Student: Which surface of the target does this binder cover?

Tutor: The target is the chaperone NapD from Gammaproteobacteria. The binder, a helical miniprotein of 86 residues, lies across a face of beta strands, where hydrophobic side chains are bordered by histidines and charged residues.

Student: Here is the target sequence: MNLSGILVVVPPARVEDATRALNVLPGVEVHHVEPATGRIVVVQEAETVEGEVAALCRIKALPGVMLAEMVYHVFDETPPERDAIPAEMAES

And here is the starting binder: SARAMKEIMTKYGPALIRALMISNTAREFVSAIRGLSRRERRILLYALAQIIKKMSRGDAERTIRELKERLSPEDRRILEEALRRV

Modelled complex:
């Protein structure tokens, strides 16, 4: 299980439409909206890193999205030696 | 455990983003984590380090300074380790 925090920025006029579109995407939930600046905080869950990347791409493709950035990533299937940050975080 | 990590990040992850990337203040985050276990605080401090790495250099330096002034010595060491690793 991979859990991501994503900051989404849209024009303020598009916030309502963007929030609705985000909440219908599988594994995506809106947790905070700042209407005045068009900033939307999203949590995204996926079974795989590839699923996380695909979900981020779908968010970026939504109408009005000016920015969608994965700002943290965590997962519970860590490498054997330690609680590692997934290597793919460095690539996004 | 996987369930505990999901619960912590679902509950606190959005607030972490809000505090650091929208409100630009570390104080609320430090207060929010005081009652959590060391393992829970470590999870959140590693997520925090990732967010800091996404900030501009100036914002990151200010945020780290504010955090170091407010965090316990143990949590400060965890943050420093996390910043080296992410």
């Amino acid at each position: 299980m991979n859990l991501s925090g994503i900051l989404v920025v849209v024009p303020p006029a598009r916030v309502e439409d963007a929030t609705r579109a985000l909440n219908v995407l599988p594994g995506v939930e809106v947790h905070h909206v700042e209407p005045a600046t068009g900033r939307i905080v999203v949590v995204q869950e996926a079974e795989t890193v590839e699923g996380e990347v695909a979900a981020l791409c779908r968010i970026k493709a939504l109408p009005g999205v000016m920015l969608a950035e994965m700002v943290y990533h965590v997962f519970d299937e860590t490498p054997p030696e330690r609680d590692a940050i997934p290597a793919e975080m460095a690539e996004s | 455990s996987a369930r505990a990590m999901k619960e912590i990040m679902t509950k606190y992850g959005p607030a972490l983003i809000r505090a650091l990337m929208i409100s630009n203040t570390a104080r609320e985050f430090v207060s929010a984590i005081r009652g959590l276990s060391r393992r829970e605080r470590r999870i959140l401090l590693y997520a925090l380090a990732q967010i800091i790495k996404k900030m501009s250099r100036g914002d990151a330096e200010r945020t780290i300074r504010e955090l170091k002034e407010r965090l316990s010595p143990e949590d400060r060491r965890i943050l420093e380790e996390a910043l080296r690793r992410v």

What kind of evidence do we have?

Tutor: Every structure and binding outcome here is computed, not measured.

Student: Say whether the first mutation, I22M, raises binding.

Tutor: It doesn't; predicted binding is flat, so the starting design stays. The binder's Ile22, in helix 1, rests against target Glu34 and Arg39. Methionine only grazes Glu34, at no evident cost.

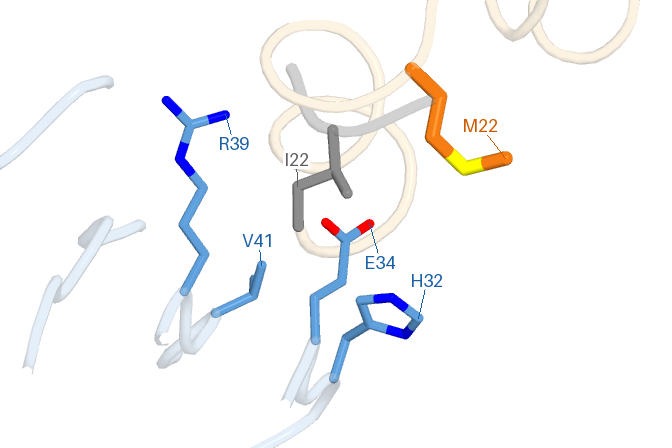
I22M, with the old side chain in gray, the new one in orange, and target His32, Glu34, Arg39 and Val41 in blue. Dashes in these pictures mark polar contacts in a single prediction; a bond that most other predictions lack is treated as absent in the text.

Student: Where does I43H stand relative to the starting design?

Tutor: Ahead in predicted binding, making it the best design so far. In binder helix 3, Ile43 has no lasting target contact, whereas histidine lies against target Thr78 and hydrogen-bonds to it. A polar ring may suit that spot, though the pose also shifts, and binder Ala2 and Met5 lose contacts along target Val74 to Asp76.

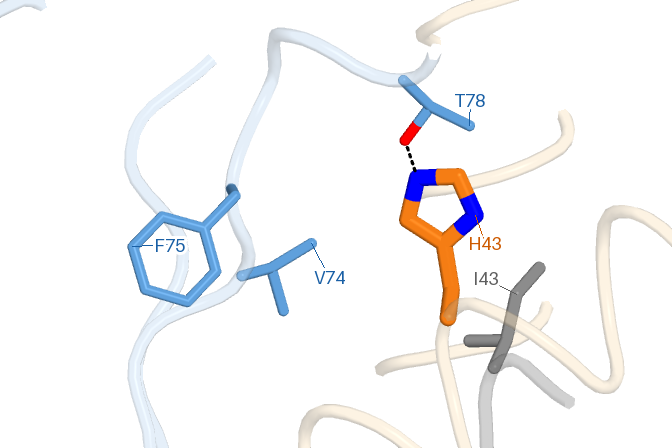
I43H, with target Val74, Phe75 and Thr78.

Student: Consider A2S/S23G/L48A. Does it raise, lower or preserve binding?

Tutor: It raises predicted binding, and all three mutations carry forward. Binder Ala2 only brushes target Met1, while Ser2 settles against target Asp76. Binder positions 23 and 48 have no consistent target contact before or after, so any effect there is probably indirect. No single mutation can take the credit.

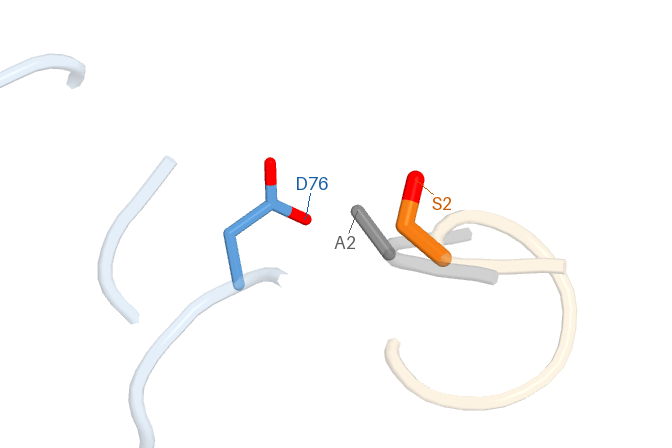
A2S, with target Asp76.

Student: Does the R18V variant lose affinity?

Tutor: No, it gains predicted affinity and becomes the best design so far. Both side chains reach from binder helix 1 to target His32. Since the partner is unchanged, the reason is an inference: compact valine may fit beside that ring better than long, charged arginine.

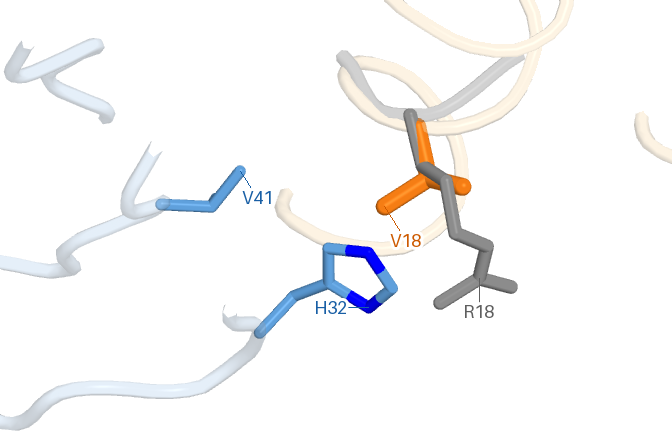
R18V, with target His32 and Val41.

Student: Say whether K6R/E81F/R85K raises binding.

Tutor: It doesn't; computed binding is about the same, and none is kept. Arginine at binder position 6 retains lysine's salt bridge to target Glu45 and its contact with Met1. Binder position 81 trades a glancing touch on the target's own Glu81 for one on Pro79. Lysine at binder position 85 gives up arginine's contacts with target Pro80 and Ala84.

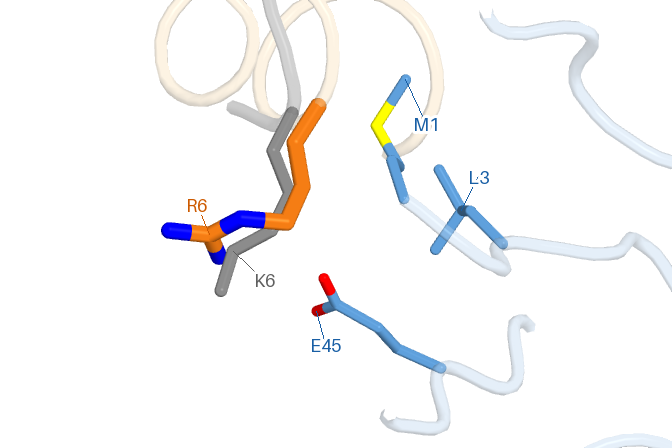
K6R, with target Met1, Leu3 and Glu45.

Student: Where does Q50E stand against the best design so far?

Tutor: Far behind in the predictions, so binder Gln50 stays. Both residues lie against target Tyr72 and hydrogen-bond to the His73 backbone, but the pose shifts, bringing binder Met9 onto target Leu3 and Tyr72. Those contacts don't explain the drop. Possibly a charged carboxylate is costlier to shield from water here than a neutral amide.

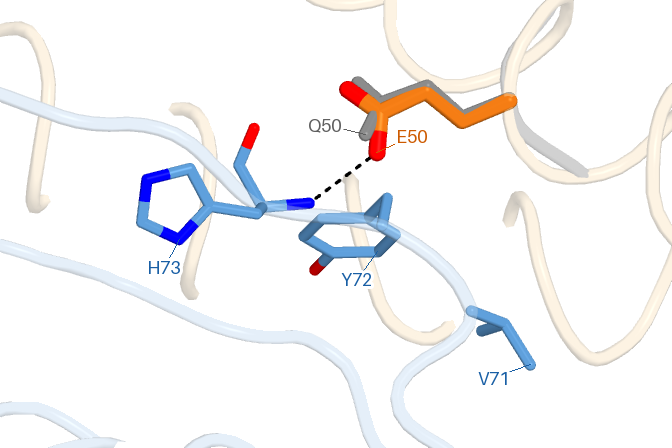
Q50E, with the old binder laid onto the new pose beside target Val71, Tyr72 and His73.

Student: Consider V18H. Does it raise, lower or preserve binding?

Tutor: It lowers predicted binding. Histidine still meets target His32, and binder Arg38 gains a salt bridge to target Glu81, yet valine remains preferred. The ring may be too bulky or polar for this spot.

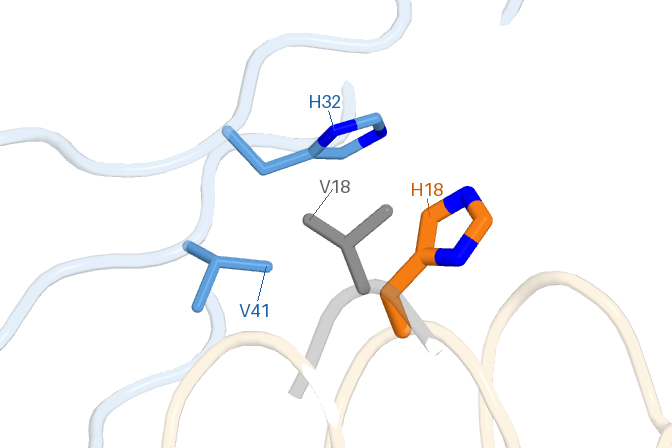
V18H, with target His32 and Val41.

Student: Does the E81G variant lose affinity?

Tutor: No, modelled affinity is preserved, though the mutation isn't adopted. The binder's Glu81, in helix 5, hardly reaches the target's Glu81, so glycine has little contact to lose.

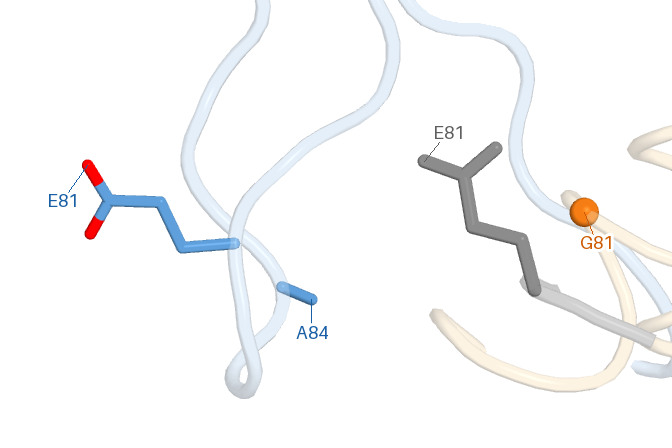
Binder mutation E81G, with target Glu81 and Ala84.

Student: Say whether V18F raises binding.

Tutor: It doesn't; it lowers it in the predictions, and valine stays. Phenylalanine contacts target His32 as valine does. Both are hydrophobic, which suggests that size or shape matters here.

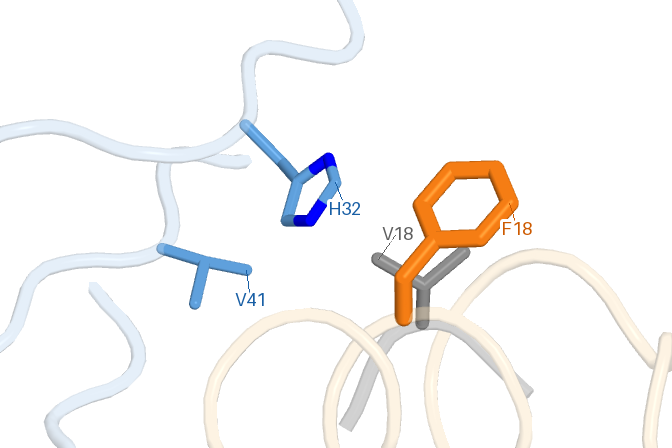
V18F, with target His32 and Val41.

Student: Where does R85K alone stand against the best design so far?

Tutor: Level in predicted binding, so arginine stays. From helix 5, binder Arg85 hydrogen-bonds to the backbone of target Pro80 and leans on Ala84. Lysine holds neither contact, so both appear dispensable.

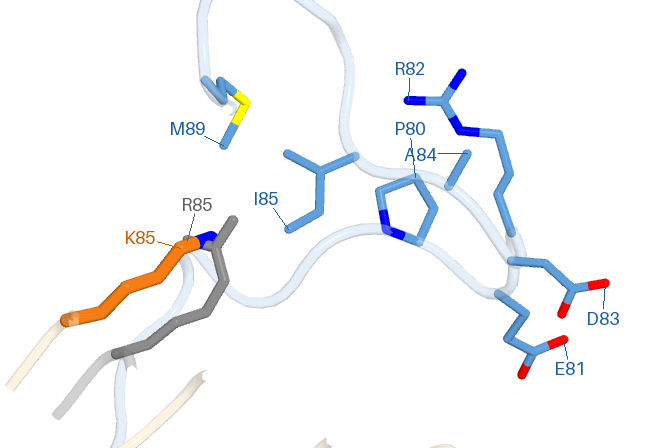
R85K, with target Pro80 through Ile85 and Met89.

Student: Consider K54Y. What does it do to binding?

Tutor: It lowers computed binding and is dropped. Binder Lys54, in helix 3, lies against target Glu69 and Val71, forming a salt bridge with Glu69. Tyrosine keeps the packing and hydrogen-bonds to the target's Met70 backbone, while binder Ile51 gains a backbone hydrogen bond with target Val71. These apparently don't make up for the lost charge pair.

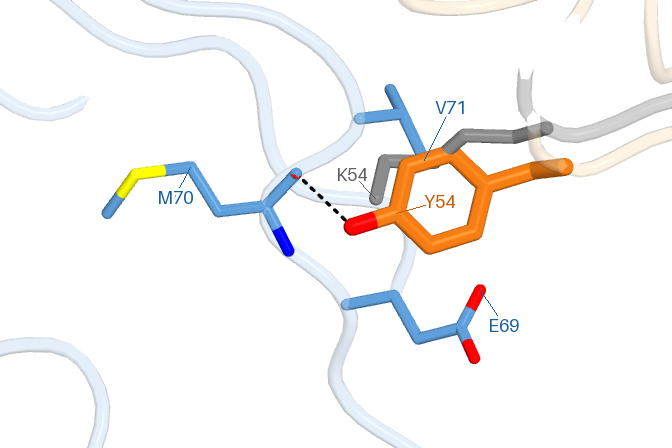
K54Y, with target Glu69, Met70 and Val71.

Student: Does the I17P/R42E/R85W variant lose affinity?

Tutor: Yes, the predicted loss is large, and it is discarded. Beforehand, binder Ile17 nestles among target Gly5, Val41, Val71 and Tyr72, binder Arg42 pairs with target Glu81, and binder Arg85 meets target Pro80 and Ala84. The variant can't be placed reliably, so its contacts are unknown. Proline disrupting helix 1 at the heart of the interface is a plausible cause, but this round doesn't isolate it.

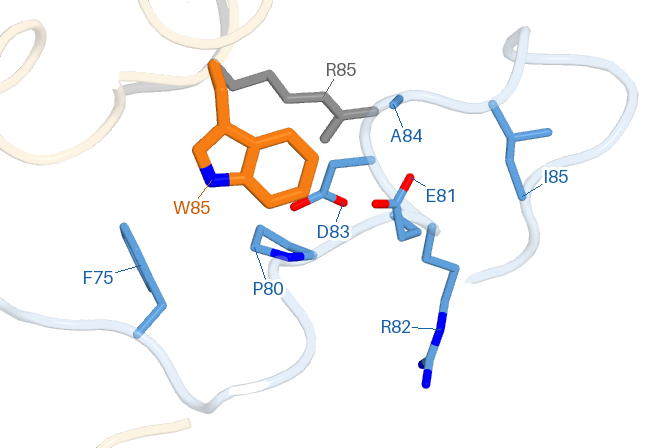
R85W, with the variant laid onto the earlier design's pose beside target Phe75 and Pro80 through Ile85.

Student: Say whether E81P raises binding.

Tutor: It doesn't; predicted binding falls, and glutamate stays. The faint contact with target Glu81 disappears, while binder Met5 and Met9 gain contacts elsewhere. Glycine loses the same touch harmlessly, so proline may instead be straining binder helix 5.

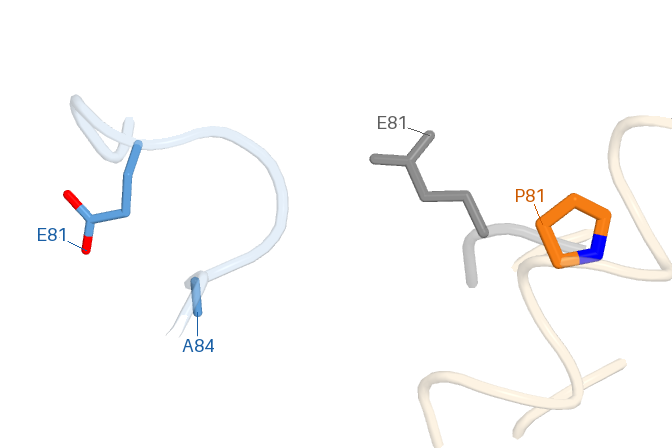
Binder mutation E81P, with target Glu81 and Ala84.

Student: Where does I22V stand against the best design so far?

Tutor: Behind it in modelled binding, so isoleucine stays. Valine keeps target Glu34 but loses Arg39. Binder Lys54 also leaves target Val71, while binder Arg42 and Tyr46 pick up target Thr78. Methionine loses Arg39 without penalty, so that loss alone is no explanation; the shorter valine may alter how the binder sits.

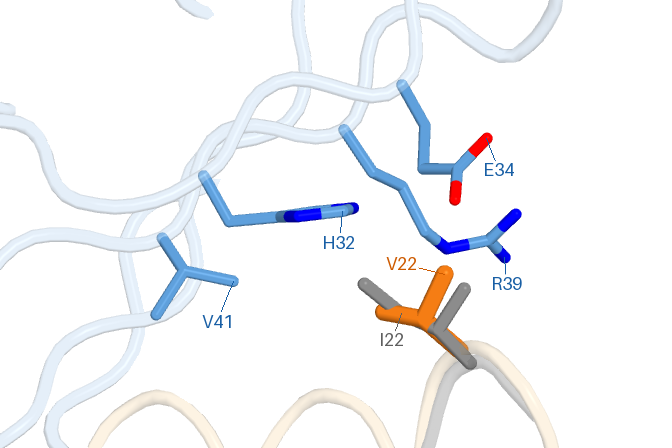
I22V, with target His32, Glu34, Arg39 and Val41.

Student: Consider A47S. Does it raise, lower or preserve binding?

Tutor: It lowers predicted binding and isn't kept. Either residue in binder helix 3 sits against target Tyr72, and the variant adds a salt bridge from binder Arg38 to target Glu81. Serine's hydroxyl may be poorly satisfied against the aromatic ring, where alanine's methyl needs no hydrogen-bond partner.

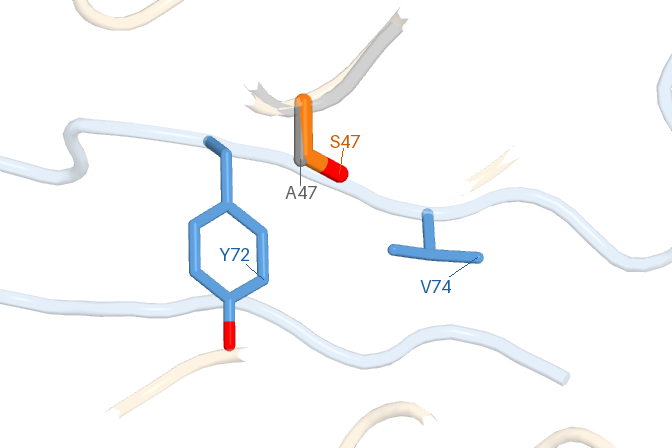
A47S, with the old binder laid onto the new pose beside target Tyr72 and Val74.

Student: Does the R42A variant lose affinity?

Tutor: No, affinity is expected to hold, and the best design so far is unchanged. Binder Arg42 forms a salt bridge with target Glu81, whereas alanine merely skims target Thr78. That bridge seems to add little, as is common where water competes for the charges.

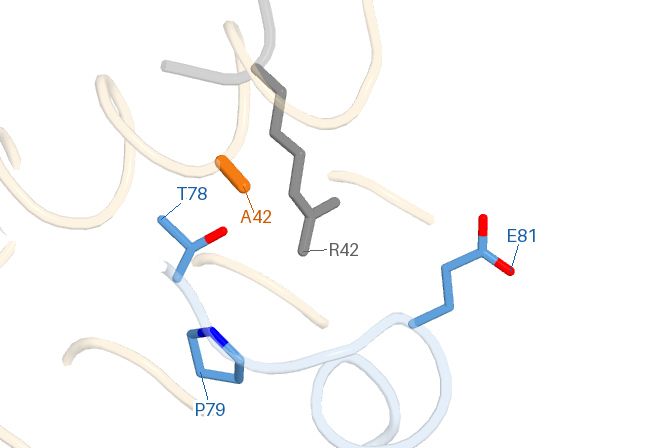
R42A, with target Thr78, Pro79 and Glu81.

Student: Say whether S2A/V18M/H43I raises binding.

Tutor: It doesn't; predicted binding drops sharply, and none is kept. In the best design so far, binder His43 now rests on target Pro79, and isoleucine loses that contact. Binder Ser2 now only grazes target Met1, while alanine meets target Asp76 with packing and a backbone hydrogen bond. Binder Met18 still touches target His32. Elsewhere, binder Met5 and Met9 gain contacts, but binder Ile22 leaves target Glu34, and binder Lys54 loses its bridge to target Glu69 and its contact with Val71. The blame can't be assigned to one mutation.

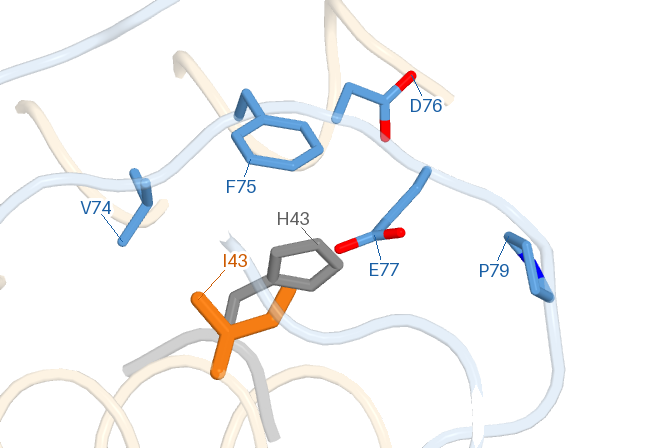
H43I, with target Val74 through Glu77 and Pro79.

Student: Where does S1T/V18E/R42E stand against the best design so far?

Tutor: Far behind in predicted binding, so it is set aside. Binder position 1 has no stable target contact either way. Binder Glu18 stays against target His32 and adds a hydrogen bond, while binder Glu42 loses the bridge to target Glu81 and scarcely reaches Thr78. Two new negative charges may be unwelcome on this acidic target, though their effects aren't separated.

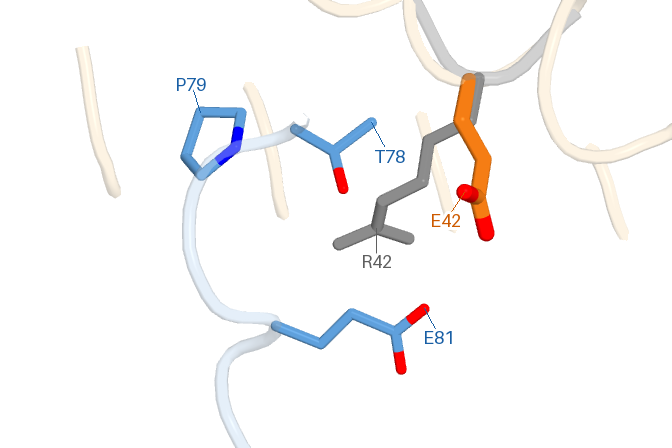
R42E, with target Thr78, Pro79 and Glu81.

Student: Which design is best overall?

Tutor: The one from the fourth round, carrying A2S/R18V/S23G/I43H/L48A. It is predicted to bind far better than the start, and its interface is modelled with confidence. Its sequence is: SSRAMKEIMTKYGPALIVALMIGNTAREFVSAIRGLSRRERRHLLYAAAQIIKKMSRGDAERTIRELKERLSPEDRRILEEALRRV

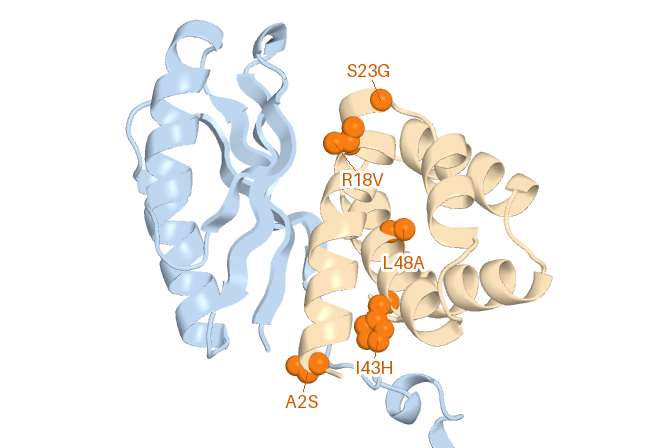
The whole final complex, with the target in pale blue, the binder in pale orange, and side chains that differ from the start as orange spheres.

Student: What does this target want from a binder?

Tutor: The predictions favor a hydrophobic center from helices 1 and 3. Binder Ile17, Met21, Ala47 and Ile51 cover the patch around target Val71 and Tyr72, flanked by binder Met9 and Pro14. Of these, only Ala47 is changed on its own, and alanine beats serine.

Around that center, they favor compact valine at binder position 18 against target His32, isoleucine or methionine at 22 near target Glu34, neutral glutamine at 50 by the target's His73 backbone, and histidine at 43 near target Thr78 and Pro79. Lysine is preferred to tyrosine at 54 opposite target Glu69, and a positive side chain at 6 pairs with target Glu45. The contacts of binder Arg42 and Arg85 each look optional.

They disfavor large side chains at binder position 18, valine at 22, glutamate at 50 and proline within a helix. Less certainly, they also argue against adding negative charge elsewhere along the interface.